Reading nanobody variants against a Rothia NTF2 family protein

The target is a nuclear transport factor 2 family protein from Rothia: MTPDQKLATRFEELIGYIGENNQHLIIEFLTGDFQLTLPNGAVKTAQEWIDDLDEDLFDLDEATLEDIATTAAEETGSATAQVQLVGTAYEQDVTGPHRFEATFTWTFSDWFIKSLKIIRV

The starting nanobody, numbered sequentially along its chain, is: QVQLQESGGGLVQAGGSLRLSCTTSGRTDRIFVYSWFRQAPGEEREFVGAILRRNDDPDYADSVKGRFTISRDNAKNTFYLQMNSLKTEDTAVYYCAAERYYSSISPEDFDYWGQGTQVTVSS

Computed backbone of the complex, before any changes:
């Protein structure tokens, strides 16, 4: 699998784990300086997001991937996706179409996510 | 909340082999990078190698590639450092470490540390 193909696969996997609230698998993607930007513009660190998943503050029932585009460079990658969400995040109903925008870094011969922005469309 | 304990250190002749073990316990569900570091007297801790929970393809410092092998046994909550073709330069206290989030090989980024085990390689 080329680095380009692996990036798309990893992003698809991550979106799936997010839709299942699977913090156990989500954490395996995160860098220590990771940032999540929520639809309302709030920013969460890796530790904050994982703790919030443990407390059901970020609580999705579904994330359905509808489109994906990736660009891989030597040690960095970027990705966008159209994602249909069902659920609640931080007491807000986030059910509906979203765009995910992500950046990744390549190390240990694999992709790890540095940022994820979730944008309501 | 995670505890790490090394074992298997000791005195060995140059050219010999030694296997270190690191047993993990506690809240290990949030650990995805398992690493070995070492520290010689008067030196900073240096990265030796790491294995990821997500895949079994370990990464190594150049100074130990081809001589050292990292493996893990998830059923025993243990990961290992097999050291072959040992040199006097390998003399150090060896530490196992674990990281909750993926960052870098810098010691400052690792959340959990063992107490260390001495490896002494004599000529």
């Amino acid at each position: 699998m080329t680095p380009d193909q692996k990036l798309a696969t990893r992003f698809e996997e991550l979106i799936g784990y997010i839709g299942e609230n699977n913090q156990h698998l989500i954490i395996e993607f995160l860098t220590g300086d990771f940032q999540l930007t929520l639809p309302n513009g709030a920013v969460k660190t890796a530790q904050e997001w994982i703790d919030d998943l443990d407390e059901d503050l970020f609580d999705l029932d579904e994330a359905t991937l509808e489109d994906i585009a990736t660009t891989a460079a030597e040690e960095t990658g970027s990705a966008t996706a159209q994602v249909q969400l069902v659920g609640t995040a931080y007491e807000q109903d986030v059910t509906g179409p979203h765009r995910f925008e992500a950046t990744f870094t390549w190390t240990f011969s694999d992709w790890f996510i540095k940022s994820l922005k979730i944008i309501r469309v | 909340q995670v505890q790490l304990q090394e074992s298997g250190g000791g005195l060995v002749q140059a050219g010999g082999s030694l296997r270190l073990s690191c047993t993990t316990s506690g809240r290990t569900d949030r650990i995805f990078v398992y690493s070995w570091f070492r520290q010689a007297p008067g030196e900073e801790r240096e990265f030796v190698g790491a294995i990821l929970r997500r895949n079994d393809d370990p990464d190594y410092a150049d100074s130990v590639k081809g001589r050292f092998t990292i493996s893990r046994d998830n059923a025993k909550n243990t990961f290992y450092l097999q050291m072959n073709s040992l040199k006097t330069e390998d003399t150090a206290v060896y530490y196992c470490a674990a990281e909750r989030y993926y960052s870098s090989i810098s010691p400052e980024d690792f959340d959990y540390w063992g107490q260390g085990t001495q490896v002494t390689v004599s000529s």

All structures and outcomes here come from computer prediction, and none has been measured in an experiment.

The first variant combines the nanobody mutations D29S, R54V and Y101L. D29 in CDR1 has no consistent partner, R54 in CDR2 forms a salt bridge with target D110, and Y101 in CDR3 rests against target I27, L30, G32 and A46. The modelled interaction gets weaker, with no reliable placement on the target. Losing the charge or the broad aromatic ring could be responsible. The starting sequence remains the working design.

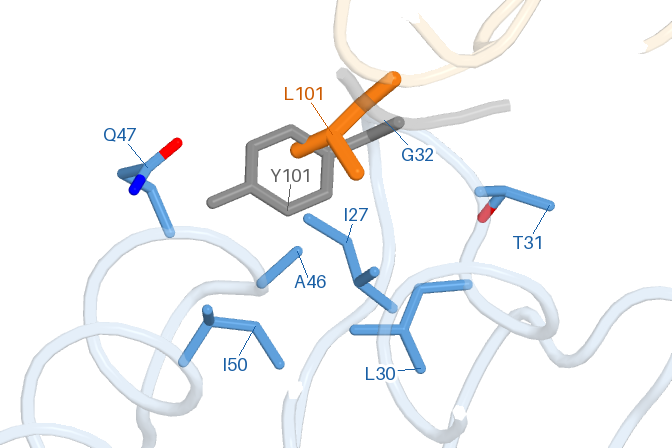
Y101L, with the old side chain in gray, the new one in orange, and target residues including I27, L30 and A46 in blue. These views use one predicted model apiece and draw its polar contacts as dashes; a bond that most other predictions lack is treated as absent in the text.

S104G removes a CDR3 side chain that has no lasting contact with the target. The mutation is computed to be favorable and enters the working design. G104 only grazes target F108, and the neighboring S103 loses its hydrogen bond to the backbone of target G32. These contacts do not explain the gain; perhaps glycine lets the loop bend more comfortably.

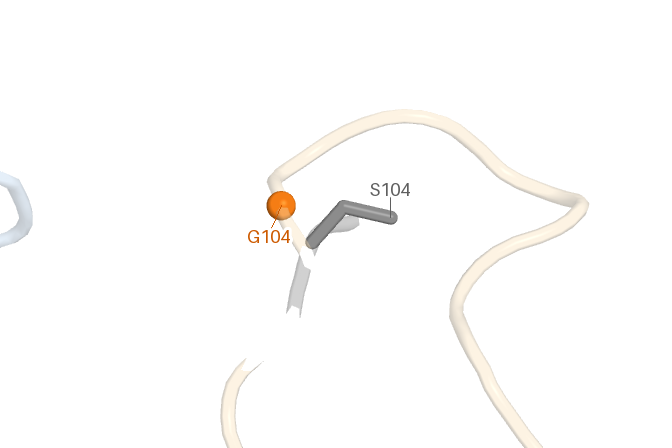
S104G, with no target residue near enough to be drawn.

V33I, Y101A and I105L alter two residues that lean on target F108, along with the tyrosine that covers target I27 and hydrogen-bonds to target Q47. This variant is expected to be a weaker binder, and its position is uncertain. Removing the tyrosine ring is the most drastic change and a plausible cause, though the other two may contribute.

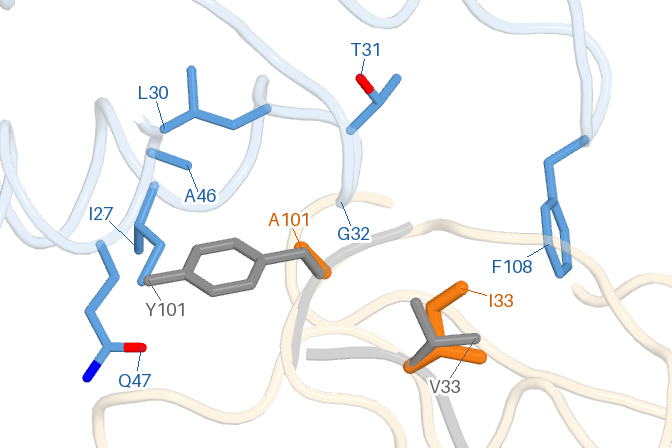
Y101A and V33I, with target residues including I27, Q47 and F108.

F32R and Y102W come together. F32 lies against target I27 and E28, while Y102 makes backbone hydrogen bonds with target L30 and G32 and touches target T31, T107, F108 and F112. The pair is predicted to destabilize the complex. No dependable structure emerges, so this variant cannot separate the effect of added charge from that of a larger ring.

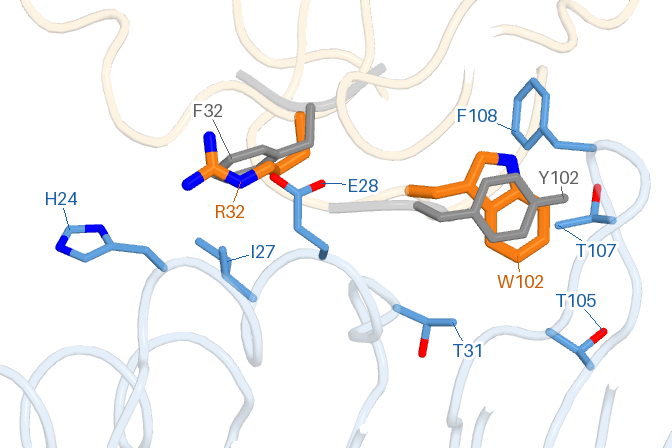
Y102W and F32R near target I27, E28, T107 and F108.

F32Y adds a hydroxyl to the ring beside target I27 and E28, and R100T shortens a residue that hydrogen-bonds to target Q47. By the model, the variant is less likely to bind. Its placement is unresolved, leaving no contacts to explain why.

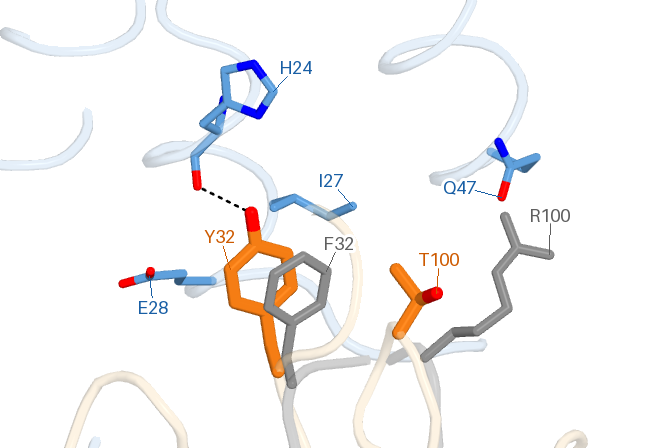
F32Y and R100T with target H24, I27, E28 and Q47.

R30H, R54H and D59W replace two arginines, paired with target D54 and D110 respectively, and an aspartate touching target F108. The modelled interaction gets much weaker, with no clear bound arrangement. Histidine is shorter and mostly neutral, so it probably sustains neither salt bridge, and tryptophan may add crowding.

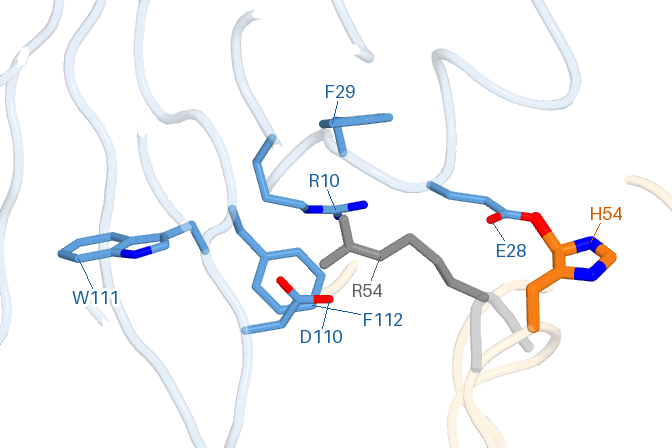
R54H among target residues including R10, E28 and D110.

In R30F, L52W and R100S, the old residues respectively pair with target D54, sit against target F108 and F112, and hydrogen-bond to target Q47. The combination is computed to be unfavorable, and the nanobody cannot be placed with confidence. One possibility is that tryptophan is too large for the space beside the two target rings.

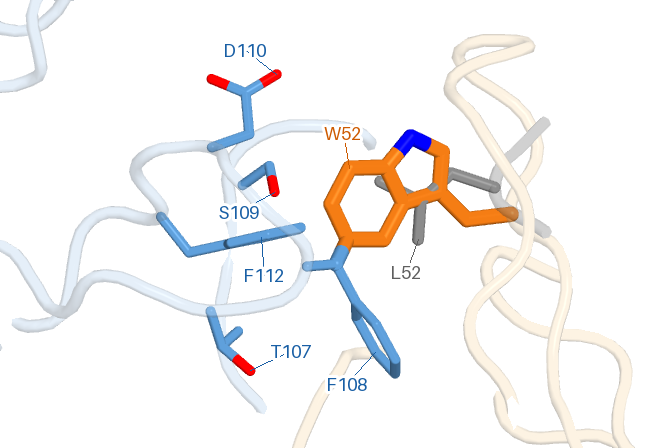
L52W beside target residues including F108, D110 and F112.

R30K, F32Y and L52V change the partner of target D54, the ring on target I27 and E28, and the leucine on target F108 and F112. Predicted binding is essentially unchanged, and the working design is kept. Y32 and V52 retain their predecessors' partners, whereas K30 loses the salt bridge. That bridge seems dispensable here, although contacts gained elsewhere may compensate.

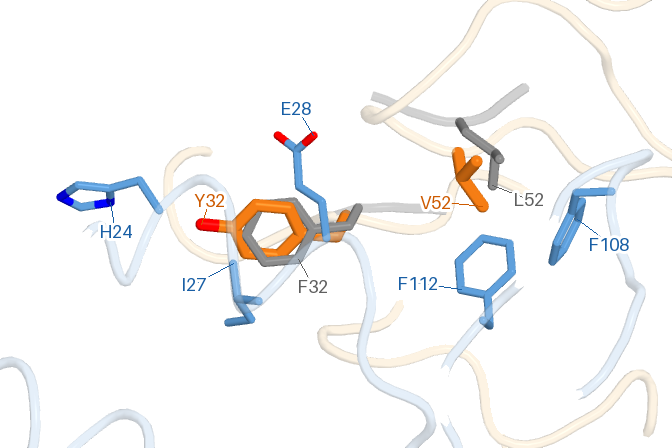
F32Y and L52V with target I27, E28, F108 and F112.

R100G and Y102N shrink two CDR3 residues, the arginine bonded to target Q47 and the tyrosine lying against target T31, T107, F108 and F112. The pair is predicted to stabilize the complex, and both are carried forward. G100 has no regular partner. N102 keeps hydrogen bonds to target G32 and T107 and still touches both phenylalanines. Elsewhere, nanobody D57 gains a salt bridge with target K6 and nanobody F110 reaches target F108. Smaller residues may let the surfaces settle differently, but neither mutation can be credited alone.

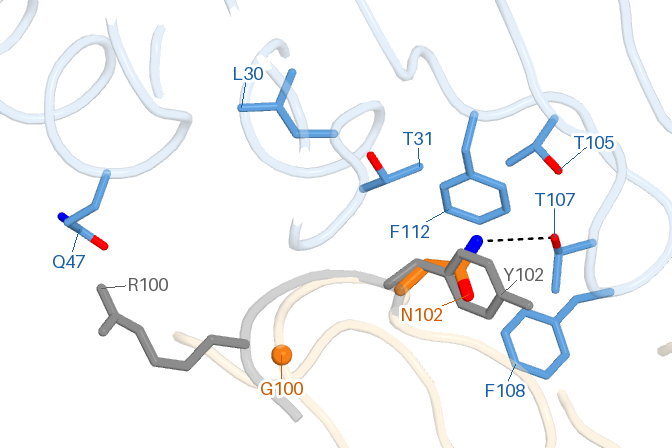
Y102N and R100G near target Q47, T107, F108 and F112.

V33A trims a contact with target F108, while R54K replaces the arginine that pairs with target D110 and hydrogen-bonds to target E28 and W111. The result is expected to be a much weaker binder, with no trustworthy geometry. Keeping the positive charge does not rescue this pair, suggesting that arginine's branched hydrogen-bonding group, valine's bulk, or both matter.

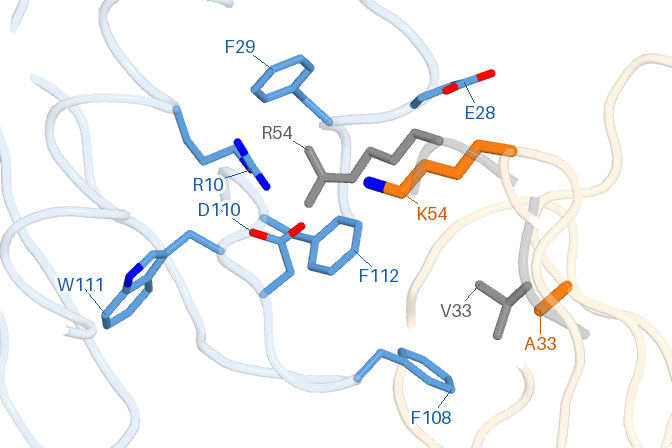
R54K and V33A with target E28, F108, D110 and W111.

N55R puts a long, charged side chain where asparagine hydrogen-bonds to target D110. The modelled interaction gets weaker. R55 forms a salt bridge with target D110, but nanobody R54 loses its own, and R55 now lies near the positive target R10. The adjacent arginines appear to compete for one carboxylate, so the new bridge merely displaces an existing one.

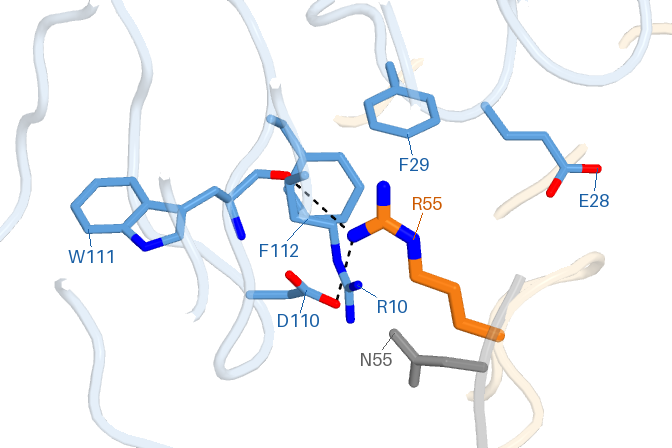
N55R near target R10, D110 and F112.

A50L and F110Y enlarge two nanobody residues touching target F108, and D57E lengthens the partner of target K6. By the model, this variant is far less likely to bind, and it finds no definite position. Leucine may overfill the space that alanine occupies, although the three effects cannot be separated.

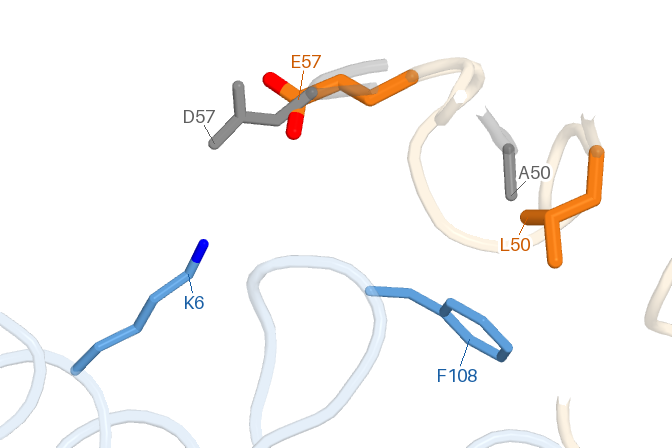
A50L and D57E with target K6 and F108.

The next variant carries F32R, N102Y and S106G. F32 contacts target I27 and E28, N102 hydrogen-bonds to target G32 and T107, and S106 has no stable partner. The modelled interaction gets much stronger, and all three join the working design. R32 stays against target I27 and adds a salt bridge to target E28. The restored Y102 also hydrogen-bonds to that glutamate, touches target F112 and pairs its backbone with target L30. Giving the carboxylate two polar partners plausibly helps, as might a more flexible loop. F32R also appeared in an unfavorable variant with Y102W, so its setting evidently matters.

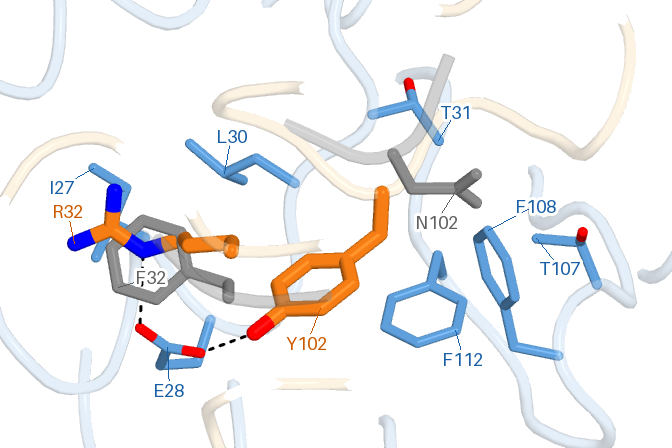
N102Y and F32R with target I27, E28, L30 and F112.

Y102F removes the hydroxyl from the tyrosine bonded to target E28, and I105Y enlarges a residue resting on target F108. Together they are predicted to destabilize the complex greatly. The nanobody shifts: F102 moves over to target I27, A46, Q47 and I50, Y105 only brushes target T107, and R32 loses its salt bridge. Either the missing hydroxyl or the added bulk could drive this rearrangement.

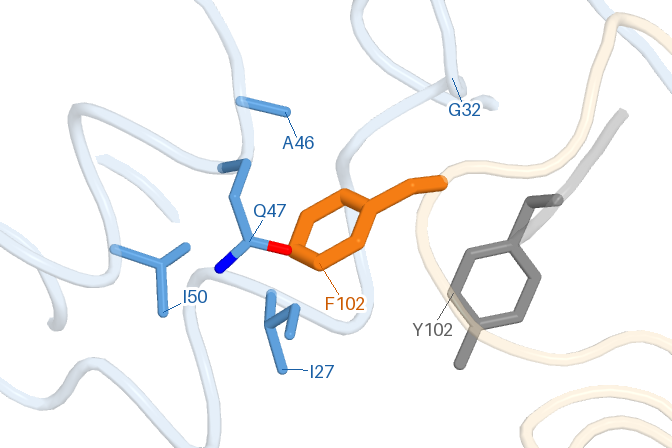
Y102F, with the old binder overlaid on the new pose, near target I27, A46, Q47 and I50.

R32V, V33A and Y102W replace the arginine and tyrosine that engage target E28 and the valine on target F108. The set is computed to be strongly unfavorable. In an altered orientation, V32 touches target I27, E28 and F112, A33 loses contact, and W102 lies toward target T107 and F108. Nanobody R30 gains salt bridges with target D51 and D54, but these apparently cannot make up for the lost polar bonds and packing.

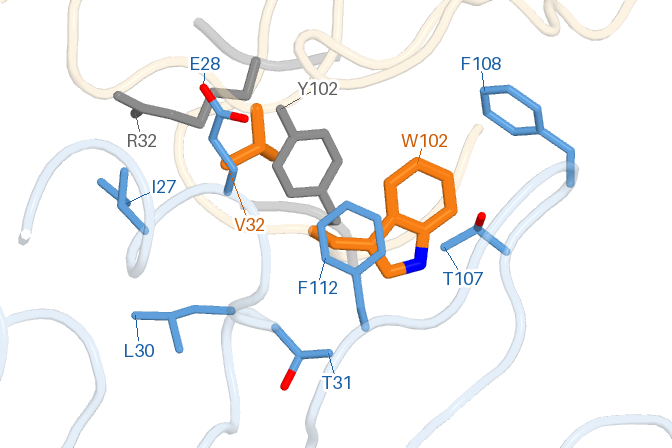
Y102W and R32V with target I27, E28, T107 and F108.

R53K and G104L change residues with only glancing contacts, R53 with target E28 and G104 with target T107 and F108. The variant is expected to be a weaker binder. The nanobody moves, leaving L104 just within reach of target G32. K53 gains a salt bridge with target E28 while R32 loses its own. Competition for the glutamate or a reshaped CDR3 could account for the result.

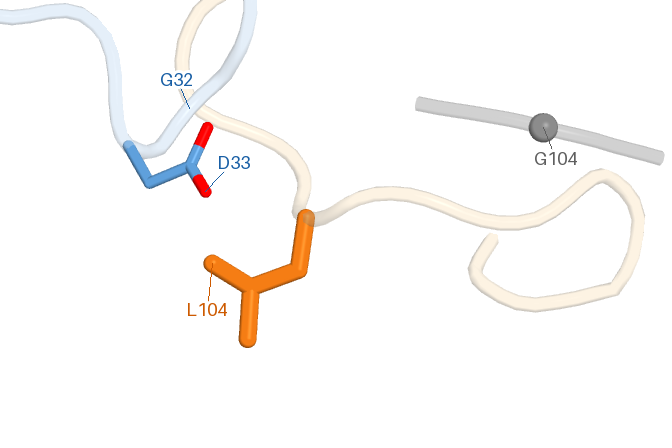
G104L, with the old binder overlaid on the new pose, beside target G32 and D33.

G104A adds only a methyl group to the glycine that skims target T107 and F108. The mutation is computed to be unfavorable. Again the nanobody moves, A104 lightly meets target G32, and R32 loses both its packing on target I27 and its salt bridge. Since glycine outperforms both serine and alanine in single mutations, this loop probably favors a shape that a side chain hinders.

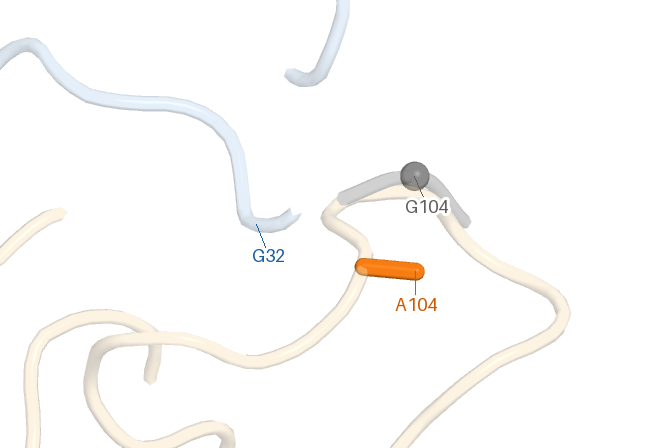
G104A, with the old binder overlaid on the new pose, beside target G32.

The best design overall is the working design carrying F32R, R100G, S104G and S106G, with tyrosine back at position 102. It has a confidently modelled interface and is expected to be a much stronger binder than the start. Its sequence is: QVQLQESGGGLVQAGGSLRLSCTTSGRTDRIRVYSWFRQAPGEEREFVGAILRRNDDPDYADSVKGRFTISRDNAKNTFYLQMNSLKTEDTAVYYCAAEGYYSGIGPEDFDYWGQGTQVTVSS

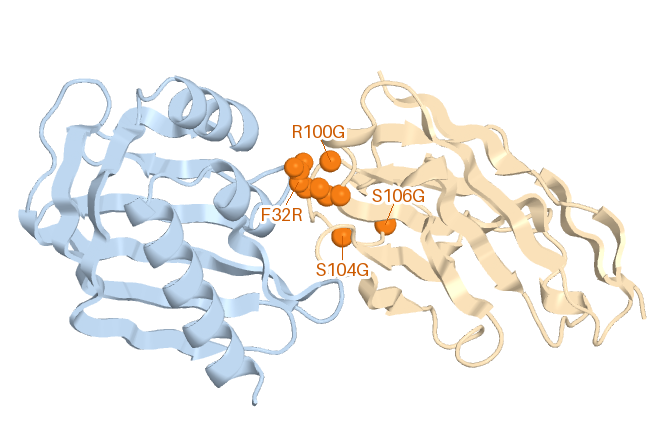
The whole final complex, with the target in pale blue, the nanobody in pale orange, and side chains that differ from the start as orange spheres.

The predictions favor a binder that covers the target's I27 and E28 region with both packing and polar groups. Arginine at 32 lies along the isoleucine and pairs with the glutamate. Tyrosine at 101 spreads over target I27, L30, T31, G32 and A46 and hydrogen-bonds to target Q47. Tyrosine at 102 bonds to target E28 and the backbone of target L30, although asparagine is tolerated in another setting. Arginine at 54 links target D110 with the backbone of target E28. Around target F108, the model prefers the modest aliphatic side chains of V33, A50, L52 and I105, with glycine at 104 in the adjoining loop.

The clearest things to avoid, by the model, are a side chain at 104 and a second arginine at 55. Evidence from combined mutations also argues, less directly, against shrinking Y101 or V33, replacing R54, putting phenylalanine or tryptophan at 102, and crowding target F108 with larger residues.